The target is glutathione-dependent peroxiredoxin, in a sequence that may be only one domain of it: MITHIPDMTFKTRVRDDSIGGDNPFTWYDLTTDELFANKKVVVFSLPGAFTPTCSTSHLPRYEALYNEFKALGIDEIVCISVNDAFVMYQWGLKQNRENVFLLPDGNGEFTRKMGMLVDKSNVGFGMRSWRYSMVVDNKEVKKVFKEADFGDNCPIDPFEVSDADTMLAYLKSNA
The starting binder is a minibinder of 65 residues: QEYSEAGRRAQIRAYRRMIRFFRKRLRELEQNPPANSKNGKARLLFVRARYAALERQFQRILERQ

Here is the predicted structure of the unmutated complex.
């Protein structure tokens, strides 16, 4: 079991108004240290932006409960998906996301290093993240909720334990 | 009612901690700008954006009574 956040960078984009035009953004290599060091972070990961369960249930519920997590000492909530930064940005707009940080793992490197990268060719997705959530304290993984039936080309999309309500209940019990 | 008030105070403390964290980071970057590199400039922009978003979130909490 992974017990520590791997060292790596994410290819993200950040707004730069000096660029102008319709795409006022530039690339930013965001490190896992910047995301996780000296913070208590809840992470959830899902198979893809814009997909049904992710868009109707997983992300919206973490967003809705965000301040409940704050009250329990959680500094940030991060949604990780194997999607590029352009897709994650547009998904954030569509979802009216305000608080959850949408983190693009477009190369799947973080997801692979966490042991969560799976082949989803059966639905035409290619390589994607298995559905899971975790609590991370200063880069140390304290708890992982991994959906059952982990494997390539899983014919179902389990969503029983990685949801926001399960994570919140866990944090209340272990406060 | 009492539980709600304690929860609200905890939320405020959490936001203040993160605001202080990012404000300190922003001050450090502005006083000692990173090397004039693409990623260094982007880091300052990233920290500014995170700070601004956090401030907006916190203001919404303060306004919810």
């Amino acid at each position: 079991m992974i017990t520590h956040i791997p060292d790596m960078t994410f290819k993200t984009r950040v707004r730069d108004d000096s660029i102008g035009g319709d795409n006022p953004f530039t690339w930013y290599d965001l490190t896992t240290d910047e995301l996780f060091a000296n913070k208590k972070v809840v992470v959830f990961s899902l198979p893809g932006a814009f997909t049904p369960t992710c868009s109707t249930s997983h992300l919206p519920r973490y967003e809705a409960l965000y301040n409940e997590f704050k009250a329990l000492g959680i500094d940030e909530i991060v949604c990780i998906s194997v999607n590029d930064a352009f897709v994650m940005y547009q998904w954030g707009l569509k979802q009216n996301r305000e608080n959850v940080f949408l983190l693009p793992d477009g190369n799947g490197e973080f997801t692979r290093k966490m042991g969560m990268l799976v082949d989803k060719s059966n639905v035409g997705f290619g390589m994607r993240s298995w559905r899971y959530s975790m609590v991370v304290d200063n880069k140390e993984v304290k708890k992982v909720f991994k959906e059952a039936d982990f494997g390539d080309n899983c014919p179902i999309d389990p969503f029983e334990v990685s949801d926001a309500d399960t994570m919140l209940a866990y944090l209340k019990s272990n406060a | 009612q009492e539980y709600s008030e304690a929860g609200r105070r905890a939320q405020i403390r959490a936001y203040r901690r993160m605001i202080r964290f990012f404000r300190k980071r922003l001050r450090e970057l502005e006083q000692n700008p990173p090397a004039n590199s693409k990623n260094g400039k982007a880091r300052l922009l990233f920290v500014r954006a995170r700070y601004a978003a956090l401030e907006r979130q916190f203001q919404r909490i303060l306004e919810r009574q």
The structures and the outcomes below are all computed; no binding was measured.

Step 1 made three swaps on helix 2 of the binder, K41E/L45Y/F46Y. The variant was much less likely to bind, by the model, than the baseline, here the starting design, which therefore stood. In the baseline, Lys41 formed a salt bridge with the target's Asp16 and a hydrogen bond with its Ser18, Leu45 packed against Val14 and Asp16, and Phe46 lay against Tyr28, Leu30 and Phe101. The variant had no reliable pose, so its new contacts can't be read. Glu41 would probably repel Asp16, since both are acidic.

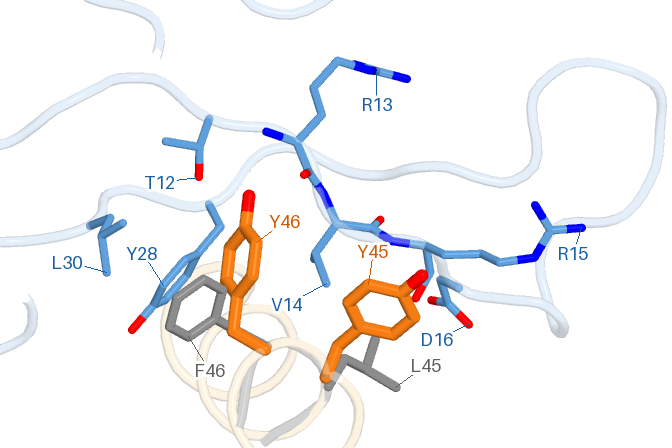
L45Y and F46Y laid onto the earlier pose, near target residues Val14, Asp16, Tyr28 and Leu30, with the old side chains gray, the new ones orange and the target's blue. Throughout, dashed lines are the polar contacts of just the one model drawn; some don't hold up in repeat predictions, and the text doesn't count them.

Step 2 tried G7R/A10I on helix 1 and N39F/Q57I on helix 2. Predicted binding was greatly reduced, and the baseline stayed. Gly7 had made only slight contact with the target's Ala71, and Ala10 packed on that same residue. Asn39 held the backbone of Asp29 by a hydrogen bond and touched Tyr28, while Gln57 hydrogen-bonded to Asn99 and to the backbone of Glu98. The model gave no trustworthy placement for the variant. One likely cost is that isoleucine's side chain can't form hydrogen bonds as Gln57 did.

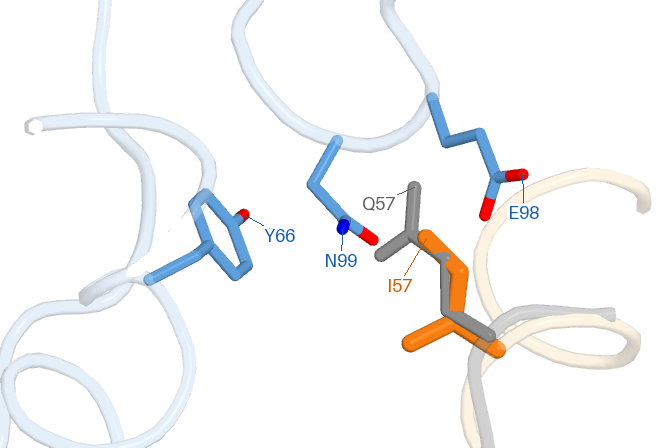
Q57I laid onto the earlier pose, with target residues Tyr66, Glu98 and Asn99.

Step 3 combined four helix 2 swaps, N39R/F46Y/A53H/R60K. The modelled interface improved, and all four were carried into a new baseline. Arg39 kept the hydrogen bond to the backbone of the target's Asp29 but lost the packing on Tyr28 and Asp29. Tyr46 kept all of Phe46's contacts, and Lys60 kept the salt bridge with Glu98. His53, where alanine had made no steady contact, now hydrogen-bonded to Asn99 and the backbone of Glu98. Those added polar contacts may explain the gain, though the swaps weren't tested apart.

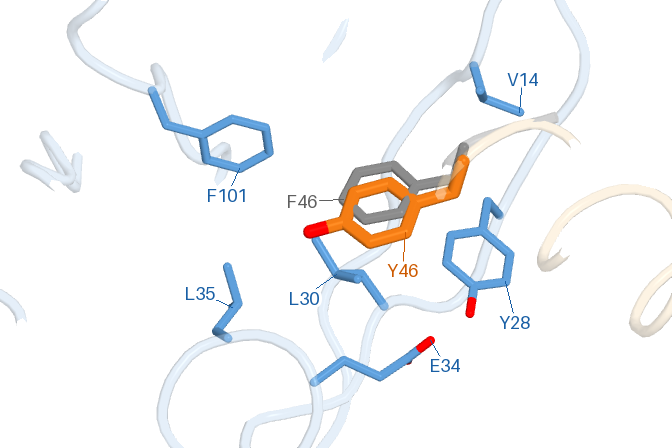
F46Y, with target residues Val14, Tyr28, Leu30 and Phe101.

Step 4 changed A14K/Y15T on helix 1 and R39M on helix 2. By the model, this design was much less likely to bind, and the baseline was kept. Ala14 had packed on the target's Lys70, Tyr15 had packed there too while hydrogen-bonding to Asn67, and Arg39 had held the backbone of Asp29. No dependable pose showed what replaced them. Lys14 would bring a positive charge towards Lys70, a plausible source of repulsion.

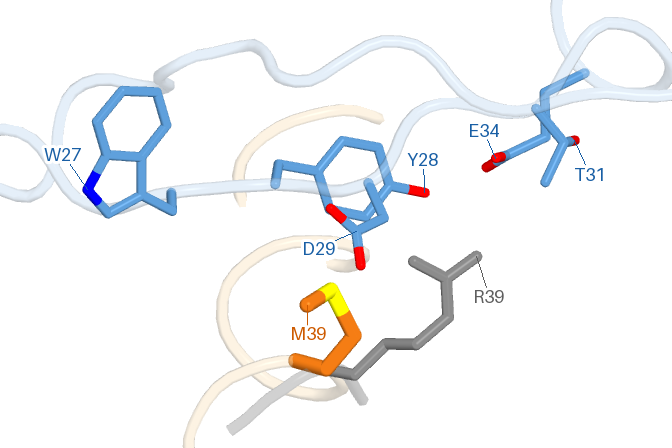
R39M, with target residues Tyr28, Asp29 and Glu34.

Step 5 tested F21V/R25K/L45V. Predicted binding fell sharply, so none was adopted. This time the contacts could be read. Phe21 had packed on the target's Asn38 and Lys39, and Val21 reached neither steadily. Residue 25 had no steady contact before or after, and Val45 still packed on Val14 and Asp16. Elsewhere, Arg39 gained packing on Tyr28, but Lys41 lost its salt bridge with Asp16. Valine is probably too small to cover the ground that Phe21 did.

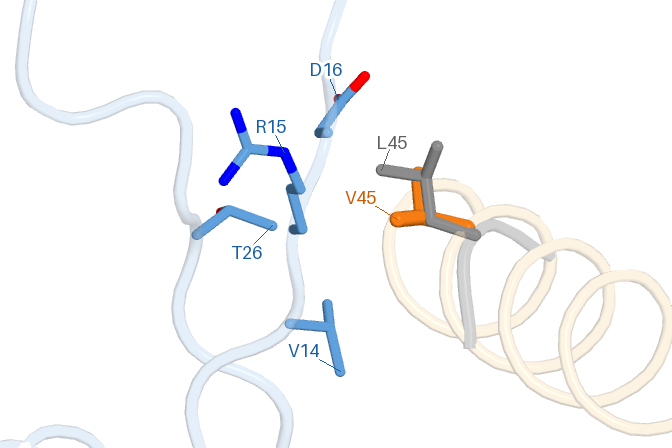
L45V, with target residues Val14, Asp16 and Thr26.

Step 6 placed R39H/L45Y/Y46M together on helix 2. The modelled interface deteriorated badly, leaving the baseline unchanged. At stake were Arg39's hydrogen bond to the backbone of Asp29, Leu45's packing on Val14 and Asp16, and Tyr46's packing on Tyr28, Leu30 and Phe101, all on the target. The variant's own contacts were too uncertain to use. Tyr45 is bulkier and more polar than leucine, which may suit the spot beside Val14 poorly.

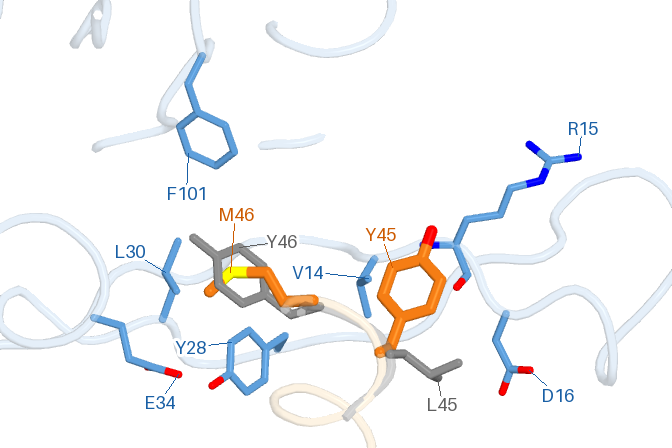
Y46M and L45Y laid onto the earlier pose, with target residues Val14, Asp16, Tyr28, Leu30 and Phe101.

Step 7 swapped Y3E/A10G/Q11A/R43A, trimming several side chains. Predicted binding was essentially unchanged, and the baseline was retained. Tyr3's slight contact with the target's Glu68 disappeared, and Gly10 touched Lys70 and Ala71 only lightly. Ala11 packed on Lys70 and Ala71, where Gln11 had packed on Asn67 and Ala71. Ala43 still lay against Tyr28 but lost Arg43's hydrogen bond to it and salt bridge with Glu34. Those polar contacts seem to have contributed little, at least in this combination.

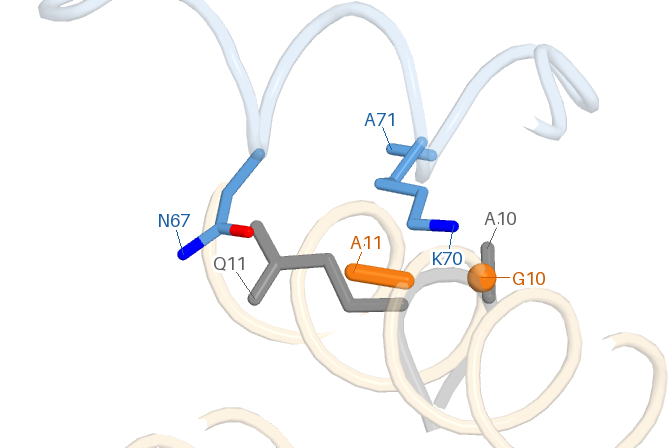
Q11A and A10G, with target residues Asn67, Lys70 and Ala71.

Step 8 brought in Y15V/F22E on helix 1 and R43L/Y46W on helix 2. The result was much less likely to bind, by the model, and the baseline held. Tyr15 had hydrogen-bonded to the target's Asn67 and packed on Lys70, Phe22 had only grazed Lys39 and Glu76, Arg43 had engaged Tyr28 and Glu34, and Tyr46 had packed on Tyr28, Leu30 and Phe101. The variant's pose was not reliable. Trp46 may simply be too large for a place that tyrosine already filled.

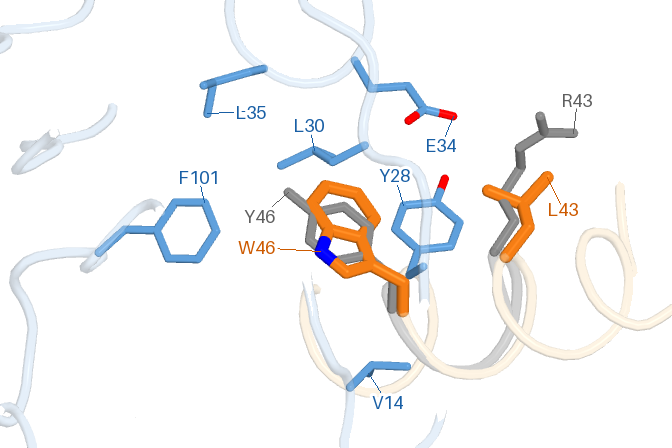
Y46W and R43L, with target residues Tyr28, Leu30, Glu34 and Phe101.

Step 9 changed four helix 2 residues, K41Q/A42N/R43L/Q57A. Predicted binding was far lower, and nothing was carried forward. The baseline had Lys41 paired with the target's Asp16, Ala42 packed on Tyr28, Arg43 bound to Tyr28 and Glu34, and Gln57 hydrogen-bonded to Asn99. Without a confident pose, the losses can't be ranked. Asn42 is larger and more polar than alanine, perhaps a poor match for the face of the helix that meets Tyr28.

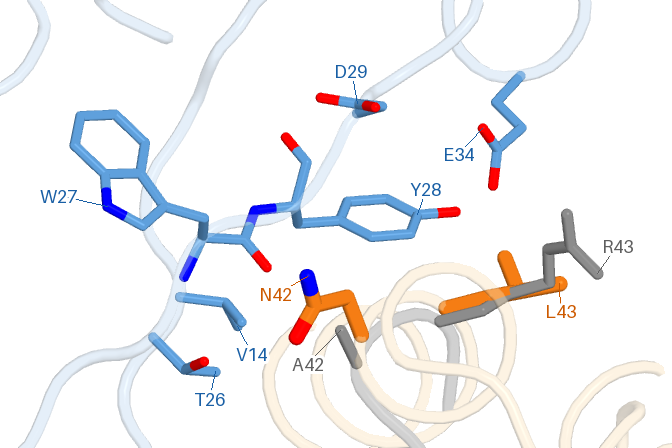
A42N and R43L laid onto the earlier pose, with target residues Thr26, Tyr28 and Glu34.

Step 10 introduced larger side chains with A10M/L45Y/L54F/Q57F. The modelled interface was far poorer, and the baseline remained in place. Ala10 had packed on the target's Ala71, Leu45 on Val14 and Asp16, and Gln57 on Asn99 with a hydrogen bond; Leu54 had merely brushed Lys70. Again the variant's arrangement was unresolved. Phenylalanine's side chain can't replace the hydrogen bond from Gln57, a likely part of the cost.

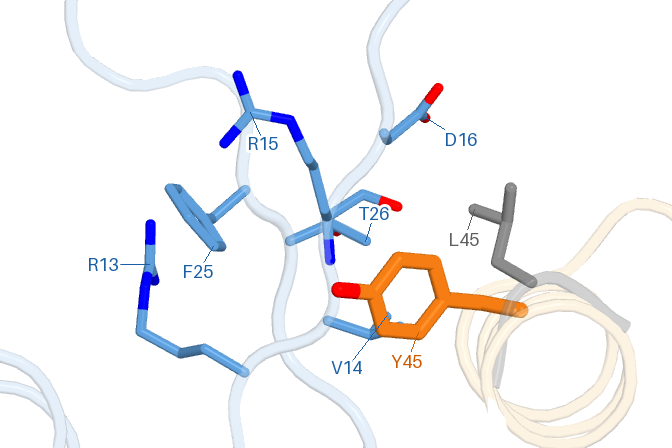
L45Y laid onto the earlier pose, with target residues Val14, Asp16 and Thr26.

Step 11 tried A14T/A42M/L45K/Q57L. It was much less likely to bind, by the model, and the baseline stood. Yet there were new contacts on the target: Thr14 hydrogen-bonded to the backbone of Lys70 and touched Gly73, Met42 reached Thr26 as well as Tyr28, Lys45 formed a salt bridge with Asp16, and Leu57 packed on Tyr66, Glu98 and Asn99. Ile61 also met Asn67. Against that, Lys41 lost its salt bridge with Asp16, Tyr46 its packing on Phe101, and His53 its hydrogen bond to Asn99. These contacts alone don't explain so large a drop.

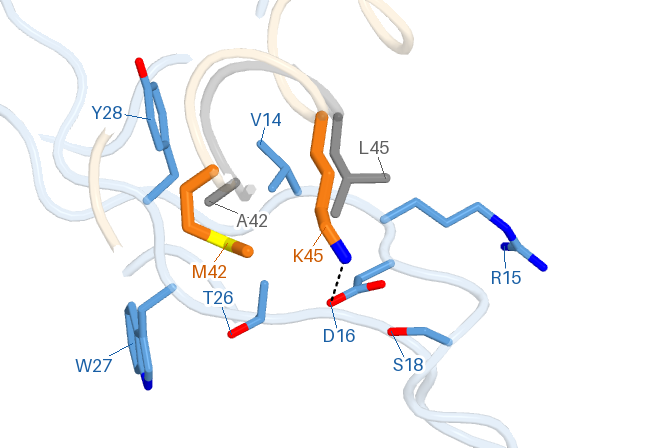
A42M and L45K, with target residues Val14, Asp16, Thr26 and Tyr28.

Step 12 put three swaps on helix 1, G7I/Q11A/A14T. Predicted binding was improved, and all three joined the baseline. Ile7 packed on the target's Glu68 and Ala71, where Gly7 had made only slight contact. Ala11 exchanged Asn67 for Lys70 while keeping Ala71. Thr14 still packed on Lys70, and added contact with Gly73 and a hydrogen bond to Lys70's backbone. The extra nonpolar surface of Ile7 and the new hydrogen bond probably both helped, but their shares can't be separated.

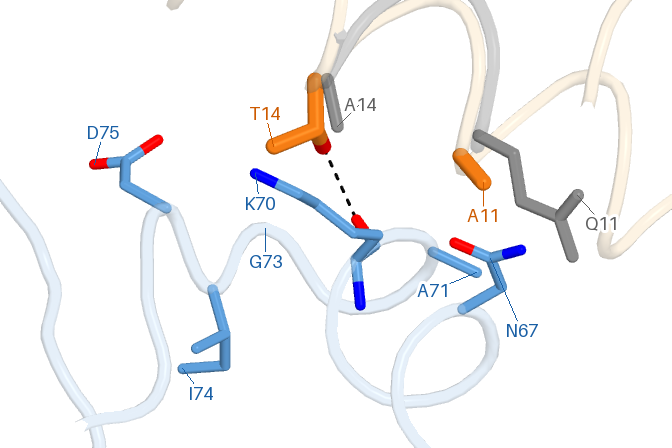
Q11A and A14T, with target residues Asn67, Lys70, Ala71 and Gly73.

Step 13 tested A42E/R43K/Y46H/L54A against this new baseline. Predicted binding was heavily reduced, and the baseline was untouched. Ala42 and Arg43 had both packed on the target's Tyr28, Tyr46 had covered Val14, Tyr28, Leu30 and Phe101, and Leu54 had lightly touched Lys70. The variant's contacts couldn't be trusted. Glu42 puts a charge where a small nonpolar side chain had packed, a probable handicap.

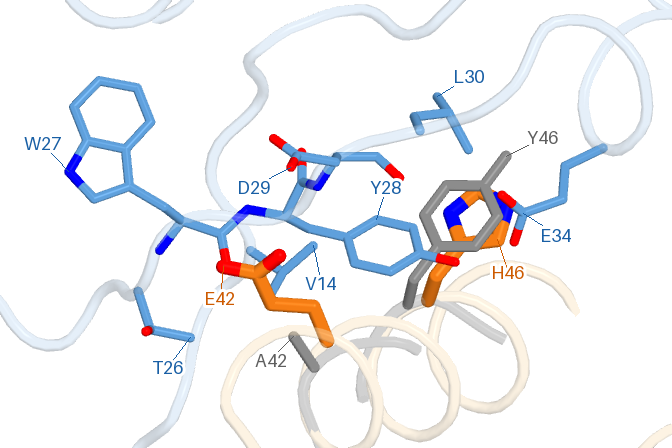
Y46H and A42E laid onto the earlier pose, with target residues Val14, Thr26, Tyr28 and Leu30.

Step 14 swapped Y3N/R25L/K41Y. By the model, binding was about as likely as before, and the baseline was kept. Asn3 lost Tyr3's hydrogen bond to the backbone of the target's Ala64 and its packing on Asn67 and Glu68. Leu25 lost a faint contact with Glu34. Tyr41 gave up the salt bridge with Asp16 and the hydrogen bond to Ser18, but hydrogen-bonded to Asp16 and packed on it, which may have made up for the missing charge.

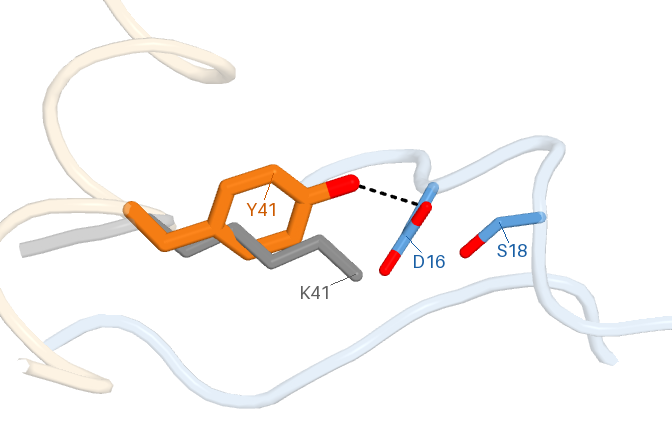
K41Y, with target residues Asp16 and Ser18.

Step 15 tried Y3H/R43Y/L45K. The modelled interface deteriorated severely, and the baseline stayed. Tyr3 had held the target's Ala64 backbone and packed on Asn67 and Glu68, Arg43 had packed on Tyr28, and Leu45 on Val14 and Asp16. The new pose was too uncertain to interpret. Lysine could approach Asp16 but, being charged, is probably a weaker partner than leucine for Val14.

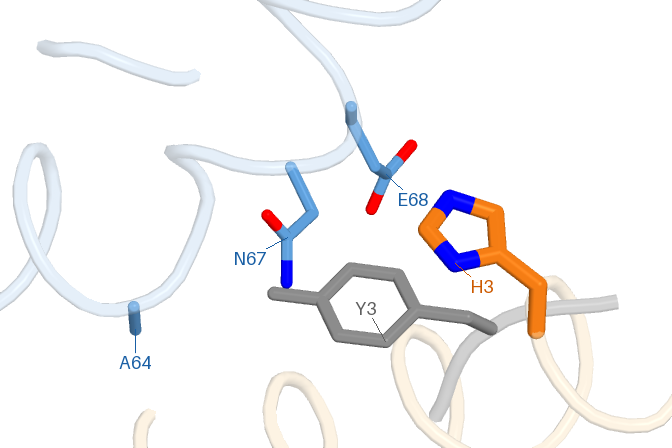
Y3H, with target residues Ala64, Asn67 and Glu68.

Step 16 combined Q1I/Y3F/F22E/L54A. Predicted binding was unchanged in any meaningful way, so the baseline was not replaced. Ile1 lost contact with the target's Ala64, Phe3 kept only a light touch on Asn67, Ala54 lost a weak contact with Lys70, and His53 lost both its hydrogen bonds. In return, Glu22 formed a salt bridge with Lys39, though close to the like-charged Glu76. Tyr15 packed on Tyr66, and Arg25 hydrogen-bonded to the backbone of Glu34 while sitting near Lys39. Gains and losses may have roughly cancelled.

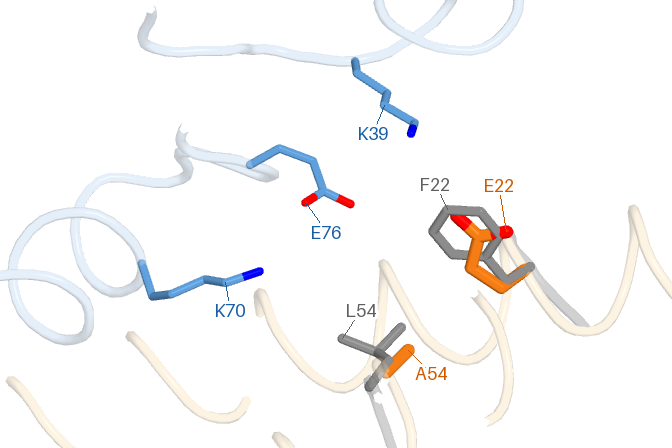
F22E and L54A, with target residues Lys39, Lys70 and Glu76.

Step 17 changed R17H/F22Q/Y46M/Q57H. The variant was much less likely to bind, by the model, and the baseline held. Arg17 had formed a salt bridge with the target's Asp75 and a hydrogen bond to the backbone of Gly73; Tyr46 had its four packing partners, and Gln57 its hydrogen bond to Asn99. Phe22 had contributed little. No firm pose emerged. Histidine is mostly uncharged at neutral pH, so it would probably pair less well with Asp75.

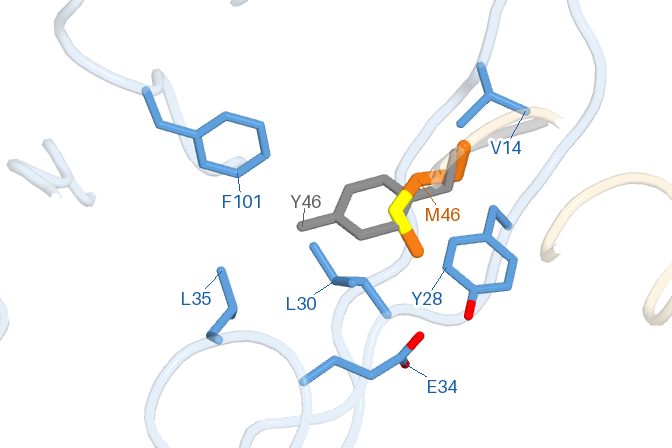
Y46M laid onto the earlier pose, with target residues Val14, Tyr28, Leu30 and Phe101.

Step 18 made the swaps M18I/R39F/Y46W/R50K. Predicted binding dropped steeply, and none was kept. Met18 had packed on the target's Lys39 and Asp75, Arg39 had hydrogen-bonded to the backbone of Asp29, Tyr46 had packed on Val14, Tyr28, Leu30 and Phe101, and Arg50 had paired with Glu76 and touched Phe101. The variant's pose was unsettled. Lys50 would keep the positive charge, but Phe39's side chain can't hydrogen-bond, a likely loss.

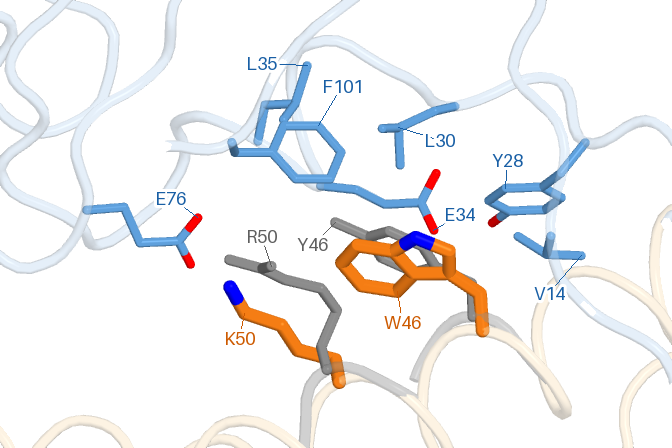
Y46W and R50K laid onto the earlier pose, with target residues Tyr28, Leu30, Glu76 and Phe101.

The best design overall was the one from step 12, predicted to bind far better than the start and carrying G7I/Q11A/A14T/N39R/F46Y/A53H/R60K: QEYSEAIRRAAIRTYRRMIRFFRKRLRELEQNPPANSKRGKARLLYVRARYAHLERQFQKILERQ

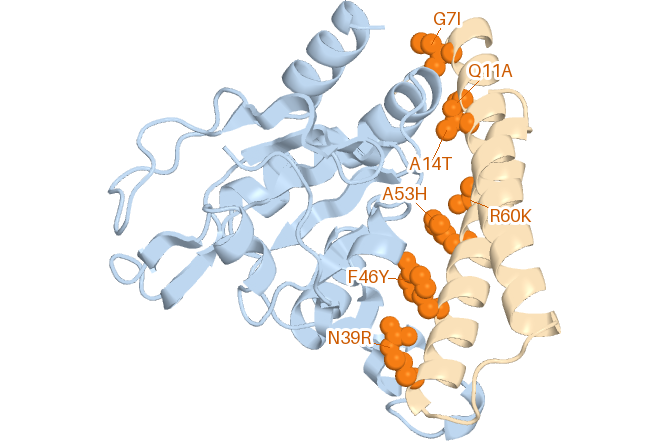
The whole final complex, target pale blue and binder pale orange, with the side chains that differ from the start as orange spheres.

What the predictions favor is a binder whose helix 2 sets a nonpolar and aromatic strip against the target's Val14, Tyr28, Leu30 and Phe101, with charged and polar contacts around it. Tyrosine suits position 46: methionine, tryptophan and histidine appeared there only in sets that fell far. Leucine suits 45, where tyrosine, valine and lysine fared no better, and alanine suits 42, where asparagine, methionine and glutamate all came with large losses. Gln57 is best left alone, as five replacements each arrived in a failing set.

Basic side chains belong opposite the target's acids: Arg17 by Asp75, Arg50 by Glu76, Lys60 by Glu98 and Lys41 by Asp16, though tyrosine was tolerated at 41. Arg39 is favored for its hold on the Asp29 backbone. On helix 1, the model favors isoleucine at 7, a small residue at 10 and 11, threonine at 14, and Phe21 over valine. Position 3 is more forgiving, and so is 43, at least towards alanine.

Things to avoid are an acid facing Asp16, a lysine facing Lys70, and bulk or charge at position 42. Every step changed several residues at once, so each of these lessons is a pattern across combinations, not the proven effect of a single swap.